How does a binder grip a helical surface that offers so little to hold? This site, on a sensor histidine kinase from Francisella tularensis, mixes small glycine, alanine and serine residues with scattered hydrophobic and charged side chains. A nanobody has to bury the greasy parts while leaving the polar groups with partners or water.

The target sequence is: LQKSMLSSVSHDLKTPLASILGALSSIKSYKDSFNPEQQVEILDLALTESKRLDSYIDNIIQMIKVDSGKLSLNIQNVNSNFFLT

The starting nanobody is: QVQLQESGGGLVQAGGSLRLSCAASAANFIIVQMGWYRQAPGKERAAAAAAFRSGLTIAADSVKGRFTISRDNAKNTVYLQMNSLKPEDTAVYYCAAIAASDDDFEYWGQGTQVTVSS

This is the structural model for those sequences.
């Protein structure tokens, strides 16, 4: 991974992680103060951000696979398949 | 790298109102949650109110109906409107933020004194 790509990946992962952390911390701090609708809302926030984080991880894995595939094709074939990507 | 600046504390008579402000300087960081904690003399720091970037707000039962938290996401600023103040609200009020930064997730202000006289 290039340095700029790693920095962008770190930022994209840390934002949903911070949101999950904030939601869980608030459950601890305000446990008896949440009404049932608020409890569902804060749990949904944490769940949604967890799925977003999972999605970002999937995107990183796909990016690595694409990079590896391009490198392998360039080494083995050195031809016009390059122009289709 | 997140720095918090509280303002608005002071001395007020019971039944009165104060508005606390907390501005975060957080270039290139997203602040996902801001809130207020308070510590009365001889007591542990306790949560008072929090505002999420989503618009969700929560207040502790002890201040519900009297304190209202609001947030200006564009200015990274949170406000605490405190009405119907009571002597038991006397405390140091701390602003806190949760942000996606390089070093930490949780940031705290220096605190501002609120004193409610009877």

Every structure and binding effect here comes from computation, with nothing measured. Residues are numbered sequentially along each chain, without an antibody numbering scheme. All mutations are in the nanobody, and each round modifies the incumbent, the best design so far.

## Round 1: CDR2 and CDR3

What happens with L56F/I98A? The pair is predicted to be harmless, and the incumbent stays. Phenylalanine keeps leucine's contacts with target E41 and I42 and adds F34 and Q38. Meanwhile, alanine at 98 loses target A18, and binder T57 loses its backbone hydrogen bond to Q38. Gains and losses may cancel.

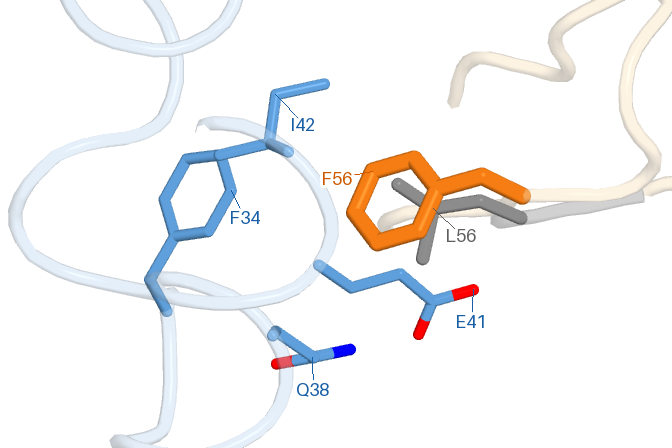
L56F beside target F34, Q38, E41 and I42, with the old side chain gray, the new one orange and target residues blue, as in all close-ups. In every panel, a dashed line is a polar contact in that particular model; some don't hold up in repeat predictions, and the text doesn't count them.

## Round 2: Position 52

How does F52T fare? It scores far below the incumbent. The CDR2 phenylalanine lies against target S26, I42 and L45, whereas the threonine variant cannot be placed reliably. A short, polar side chain probably cannot cover this largely hydrophobic patch.

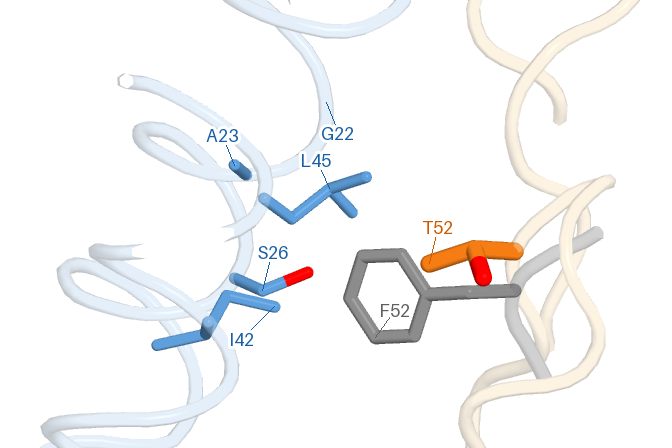
F52T with target G22, A23, S26, I42 and L45.

## Round 3: Positions 56, 57 and 99

What about L56V/T57S/A99V? These are predicted to destabilize the complex. In the incumbent, L56 meets target E41 and I42, the T57 backbone bonds to Q38, and A99 grazes A18. The variant's binding geometry is uncertain, so contacts cannot identify a culprit.

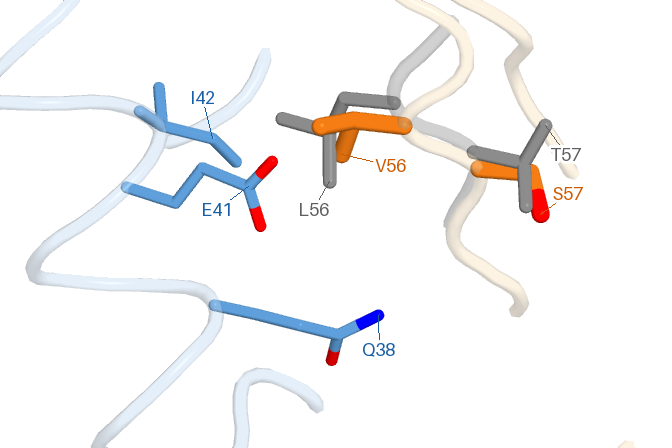
L56V and T57S near target Q38, E41 and I42.

## Round 4: CDR1 and CDR2

Where does V32I/L56H land? Far below the incumbent, with no dependable binding geometry. Isoleucine adds bulk where valine already touches target A18 and S19, and histidine puts a polar ring where leucine meets E41 and I42. Either could be responsible.

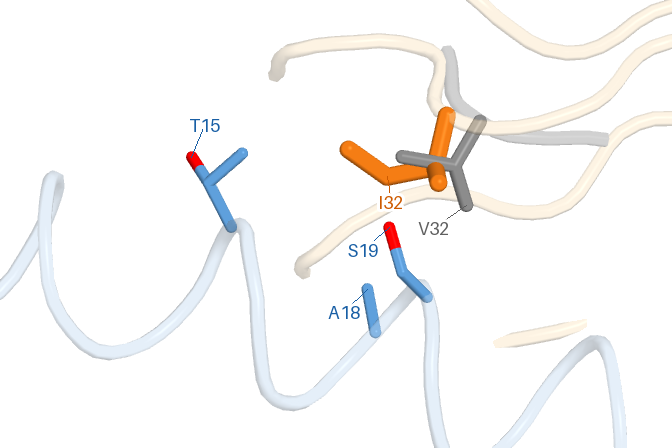
V32I near target T15, A18 and S19.

## Round 5: Two CDR3 positions

What does I98V/E106W do? It is predicted to stabilize the complex and becomes the incumbent. Valine retains isoleucine's contact with target A18 and adds G22. Glutamate at 106 had no lasting partner, but tryptophan rests on target G22 and S25 and hydrogen-bonds to S25. A broad ring plausibly suits such small residues, though this round cannot divide the credit.

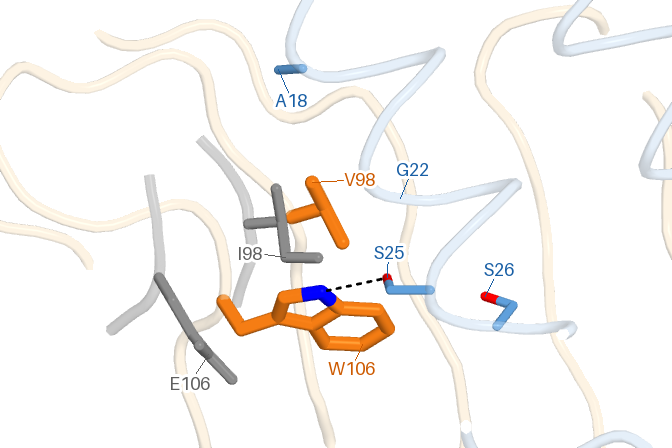
I98V and E106W with target A18, G22, S25 and S26.

## Round 6: Positions 52 and 102

How does the complex respond to F52V/D102N? The combination is predicted to be very harmful. Phenylalanine now covers target A23, I42 and L45, while valine only skims the last two. In CDR3, asparagine exchanges aspartate's salt bridge to target K14 for a backbone hydrogen bond. Both losses could matter, and the first echoes F52T.

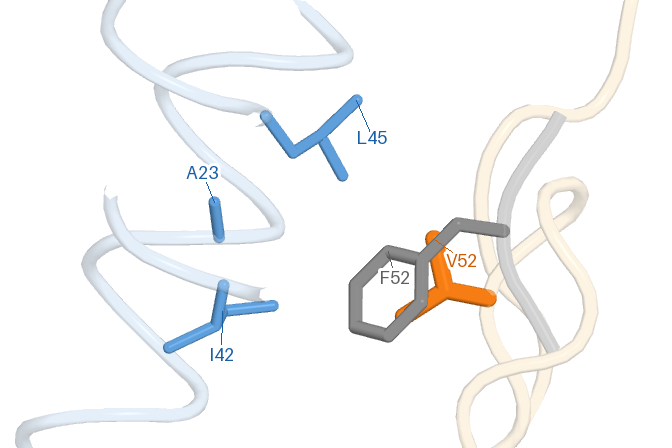
F52V with target A23, I42 and L45.

## Round 7: Position 32

What follows from V32G? It scores above the incumbent and replaces it. Valine sat against target A18 and S19, while glycine only brushes those and G22. The nanobody shifts: its I30 gains target K14 and A18, and its F52 gains G22, although A47, V98 and A100 each lose a contact. Removing the side chain may let CDR1 settle more comfortably against the helix.

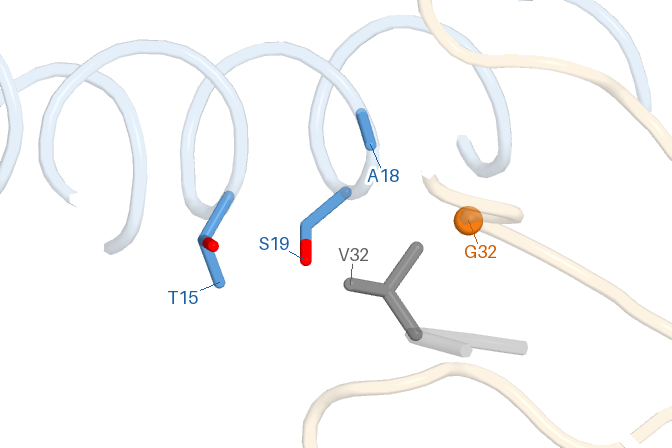
V32G near target T15, A18 and S19.

## Round 8: Positions 54, 56 and 99

What is the effect of S54G/L56T/A99T? The trio scores below the incumbent. Glycine loses serine's contact with target L45, T56 only grazes E41 and L45 where leucine packed, and T99 gives up a faint touch on L21. Binder I58 gains target E41, but thinner coverage of hydrophobic L45 may outweigh that.

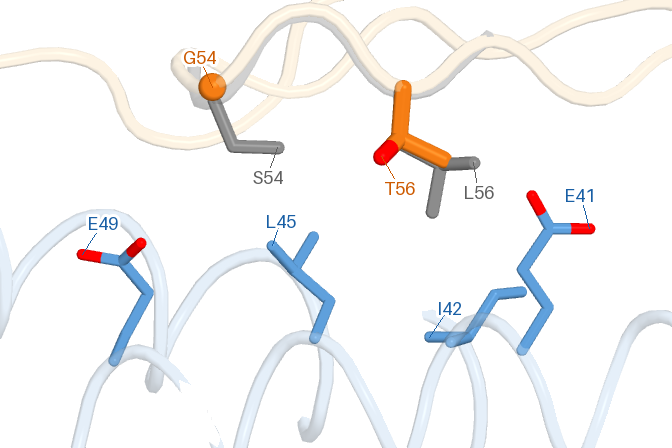
L56T and S54G with target E41, I42, L45 and E49.

## Round 9: Position 106

What does the reversion W106E show? It is predicted to be harmful, so tryptophan stays. In the shifted arrangement, the ring spans target S25, S26, S29 and Y30 and hydrogen-bonds to S29. Glutamate manages only a hydrogen bond to S25, and binder F52 loses target S26. Despite small gains elsewhere, one polar contact seems a poor substitute for the ring's surface.

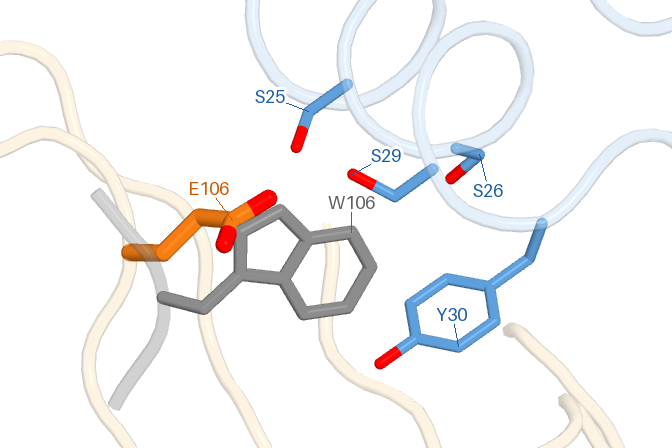
W106E with target S25, S26, S29 and Y30.

## Round 10: All three CDRs

How does G32N/R53E/V98A compare? It falls far below the incumbent. Asparagine touches target A18 and S19 and bonds to the T15 backbone, but binder I30 loses K14 and A18, and binder Q33 loses G22. Glutamate drops arginine's faint contacts with target T15 and S19, and alanine loosens valine's hold on G22. The new hydrogen bond may come at its neighbors' expense.

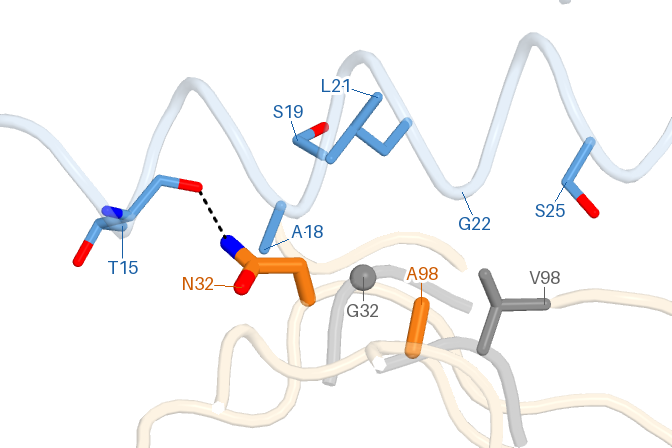
G32N and V98A with target T15, A18, S19, L21, G22 and S25.

## Round 11: Positions 32 and 103

And G32A/D103E? The pair is predicted to destabilize the complex. Alanine presses on target A18, which glycine only brushed, and binder Q33 loses target G22. Neither acid at CDR3 position 103 holds a contact, so suspicion falls on the added methyl group, although it is not tested alone.

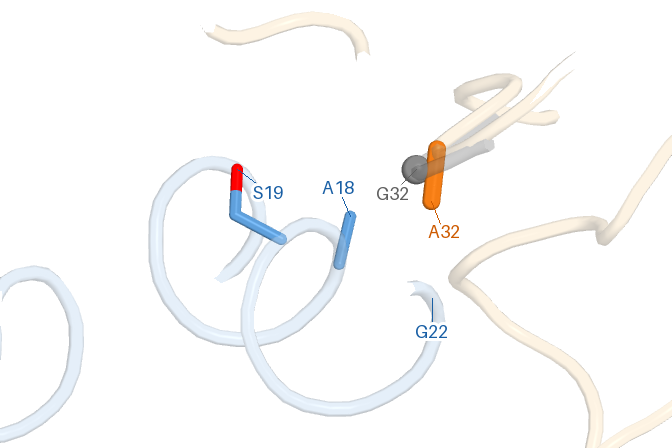
G32A with target A18, S19 and G22.

## Round 12: Two CDR1 positions

What comes of I30R/G32L? The model finds it strongly destabilizing. Isoleucine lay across target K14, T15 and A18, but neither new residue holds any contact. Farther away, binder F52 loses target G22 and S26, and W106 moves its hydrogen bond from S29 to S25. Bulk, or a positive charge near target K14, may push CDR1 away.

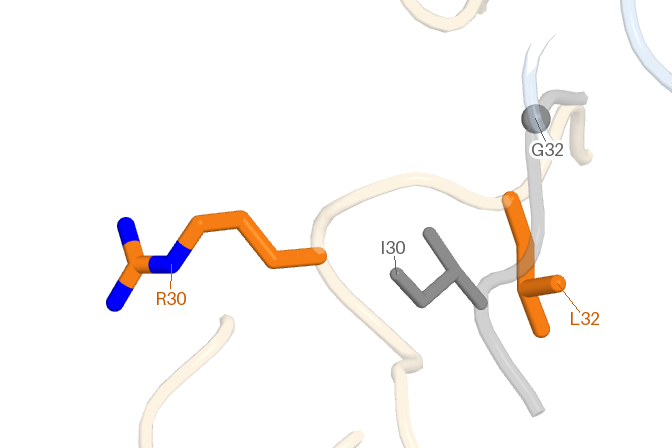
I30R and G32L, with the old binder overlaid on the new pose and no target residue near enough to draw.

## Round 13: Three CDR2 positions

How is R53K/S54F/L56I judged? It is predicted to be very harmful. Lysine grazes target T15 and S19 just as arginine did. Phenylalanine trades serine's contact with target L45 for the charged E49 and R52, and isoleucine meets E41 and L45 more loosely than leucine. As in round 8, uncovering L45 may contribute.

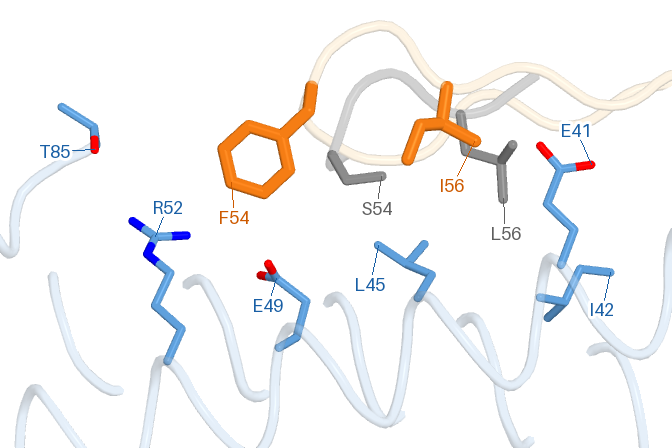
S54F and L56I with target E41, I42, L45, E49, R52 and T85.

## Round 14: Position 59

Does A59V matter? It is predicted to be harmless, and the incumbent is retained. Both residues at this CDR2 position hydrogen-bond to target Q38 through the backbone, which probably explains the tolerance. Binder I58 adds a contact with target E41 without clear benefit.

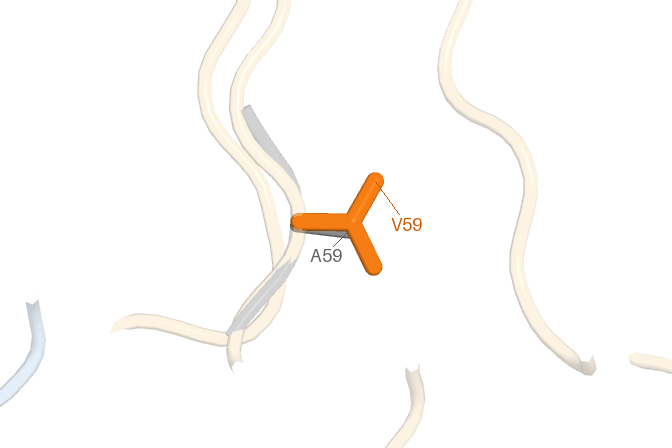
A59V, with no target residue near enough to draw.

## Round 15: Positions 56, 58 and 59

What results from L56H/I58T/A59Q? The variant scores far below the incumbent. Histidine keeps target E41 but loses L45. Isoleucine at 58 touched target F34, Q38 and I42, and threonine retains only F34. The backbone bond from 59 survives, while W106 loses its bond to target S29. Polar replacements over hydrophobic surface are a likely cost.

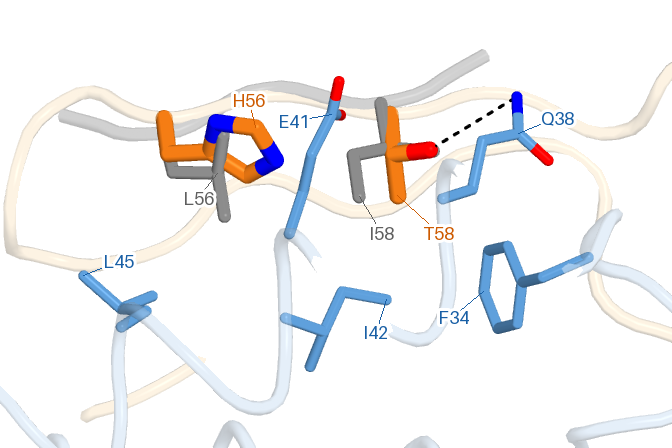
I58T and L56H with target F34, Q38, E41, I42 and L45.

## Round 16: Positions 53, 103 and 105

What does R53Y/D103R/F105N bring? It is predicted to be helpful, and all three mutations enter the incumbent. Tyrosine rests on target T15, which arginine only grazed. Asparagine touches target L21, where phenylalanine no longer had a stable contact. Position 103 engages nothing before or after, so contacts say nothing about its charge reversal, and no single mutation can claim the gain.

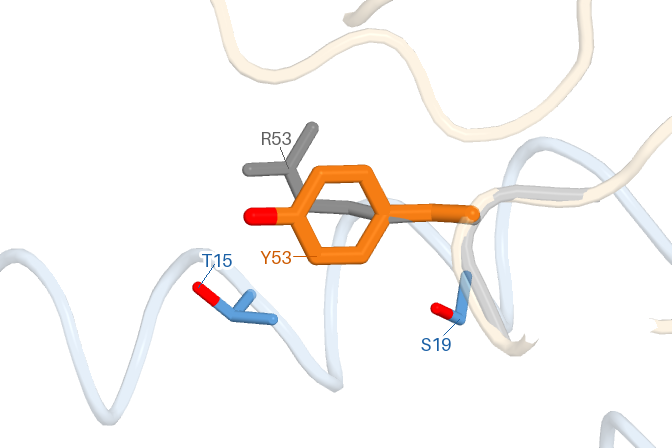
R53Y with target T15 and S19.

## Round 17: Arginine in CDR1

How does G32R score? Far below the incumbent. Glycine sits lightly against target A18, S19 and G22, and with arginine the model finds no trustworthy placement. There is probably no room for a long, charged side chain so near the helix.

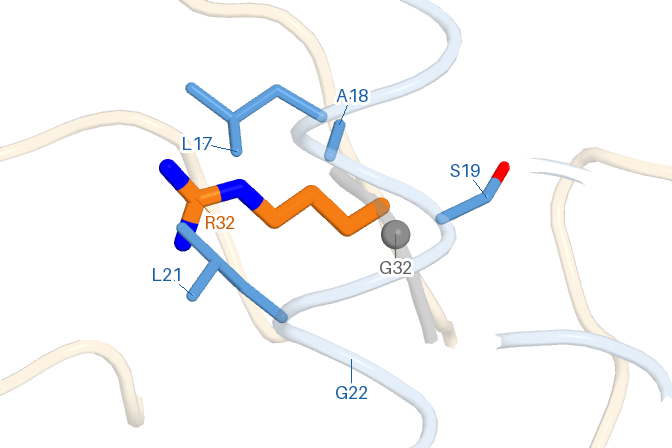
G32R near target L17, A18, S19, L21 and G22.

## Round 18: Position 53

What does Y53A change? It is predicted to destabilize the complex, so tyrosine stays. Alanine loses target T15 and only brushes S19, and a contact between binder S54 and target L45 does not compensate. The ring appears to contribute, at least relative to alanine.

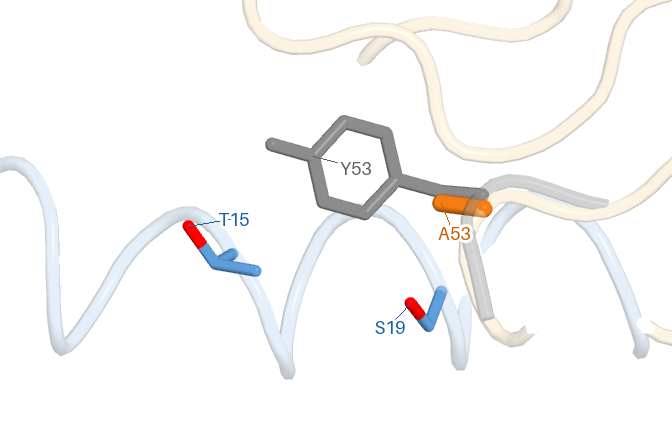
Y53A with target T15 and S19.

## What the target wants

The best design comes from round 16 and carries V32G/R53Y/I98V/D103R/F105N/E106W. It scores far above the start, with a confidently predicted interface.

Its sequence is: QVQLQESGGGLVQAGGSLRLSCAASAANFIIGQMGWYRQAPGKERAAAAAAFYSGLTIAADSVKGRFTISRDNAKNTVYLQMNSLKPEDTAVYYCAAVAASDRDNWYWGQGTQVTVSS

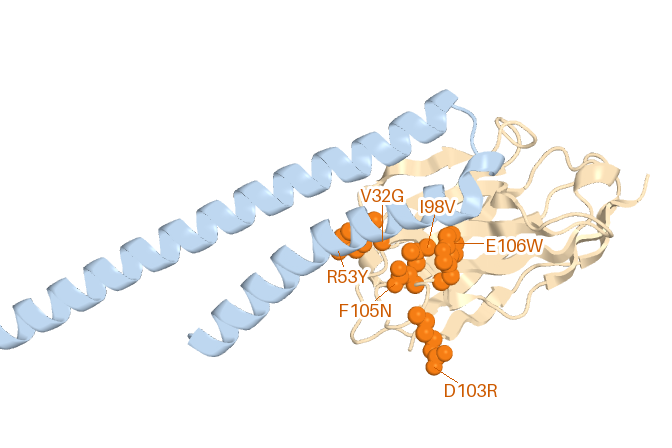
The final complex, with the target pale blue, the binder pale orange and side chains that differ from the start as orange spheres.

The predictions favor aromatic rings at three binder positions, each supported by a single mutation. F52 covers target G22, A23, S26, I42 and L45. W106 spans target S25, S26, S29 and Y30, with a hydrogen bond to S29, and Y53 rests on target T15. At binder position 32, facing target A18 and S19, they favor glycine, with no side chain at all.

Hydrophobic side chains fill in around these, although the evidence comes from combined mutations. Binder I30 lies along target H11, K14, T15 and A18, while L56 meets L45, I58 meets F34, Q38 and I42, and V98 meets G22. Binder Q33 hydrogen-bonds to target S26, and the backbone at 59 bonds to Q38, accepting alanine or valine. The framework contributes too: its Y37, R45 and W108 gather around target Y30, and its A47 and D61 reach target S33, F34 and N35.

The modelled results argue against adding bulk at 32, shrinking the rings at 52, 53 or 106, and putting polar residues at 56 or 58. They favor broad side chains laid across the target's shallow and hydrophobic patches, with clearance where CDR1 passes close to the helix.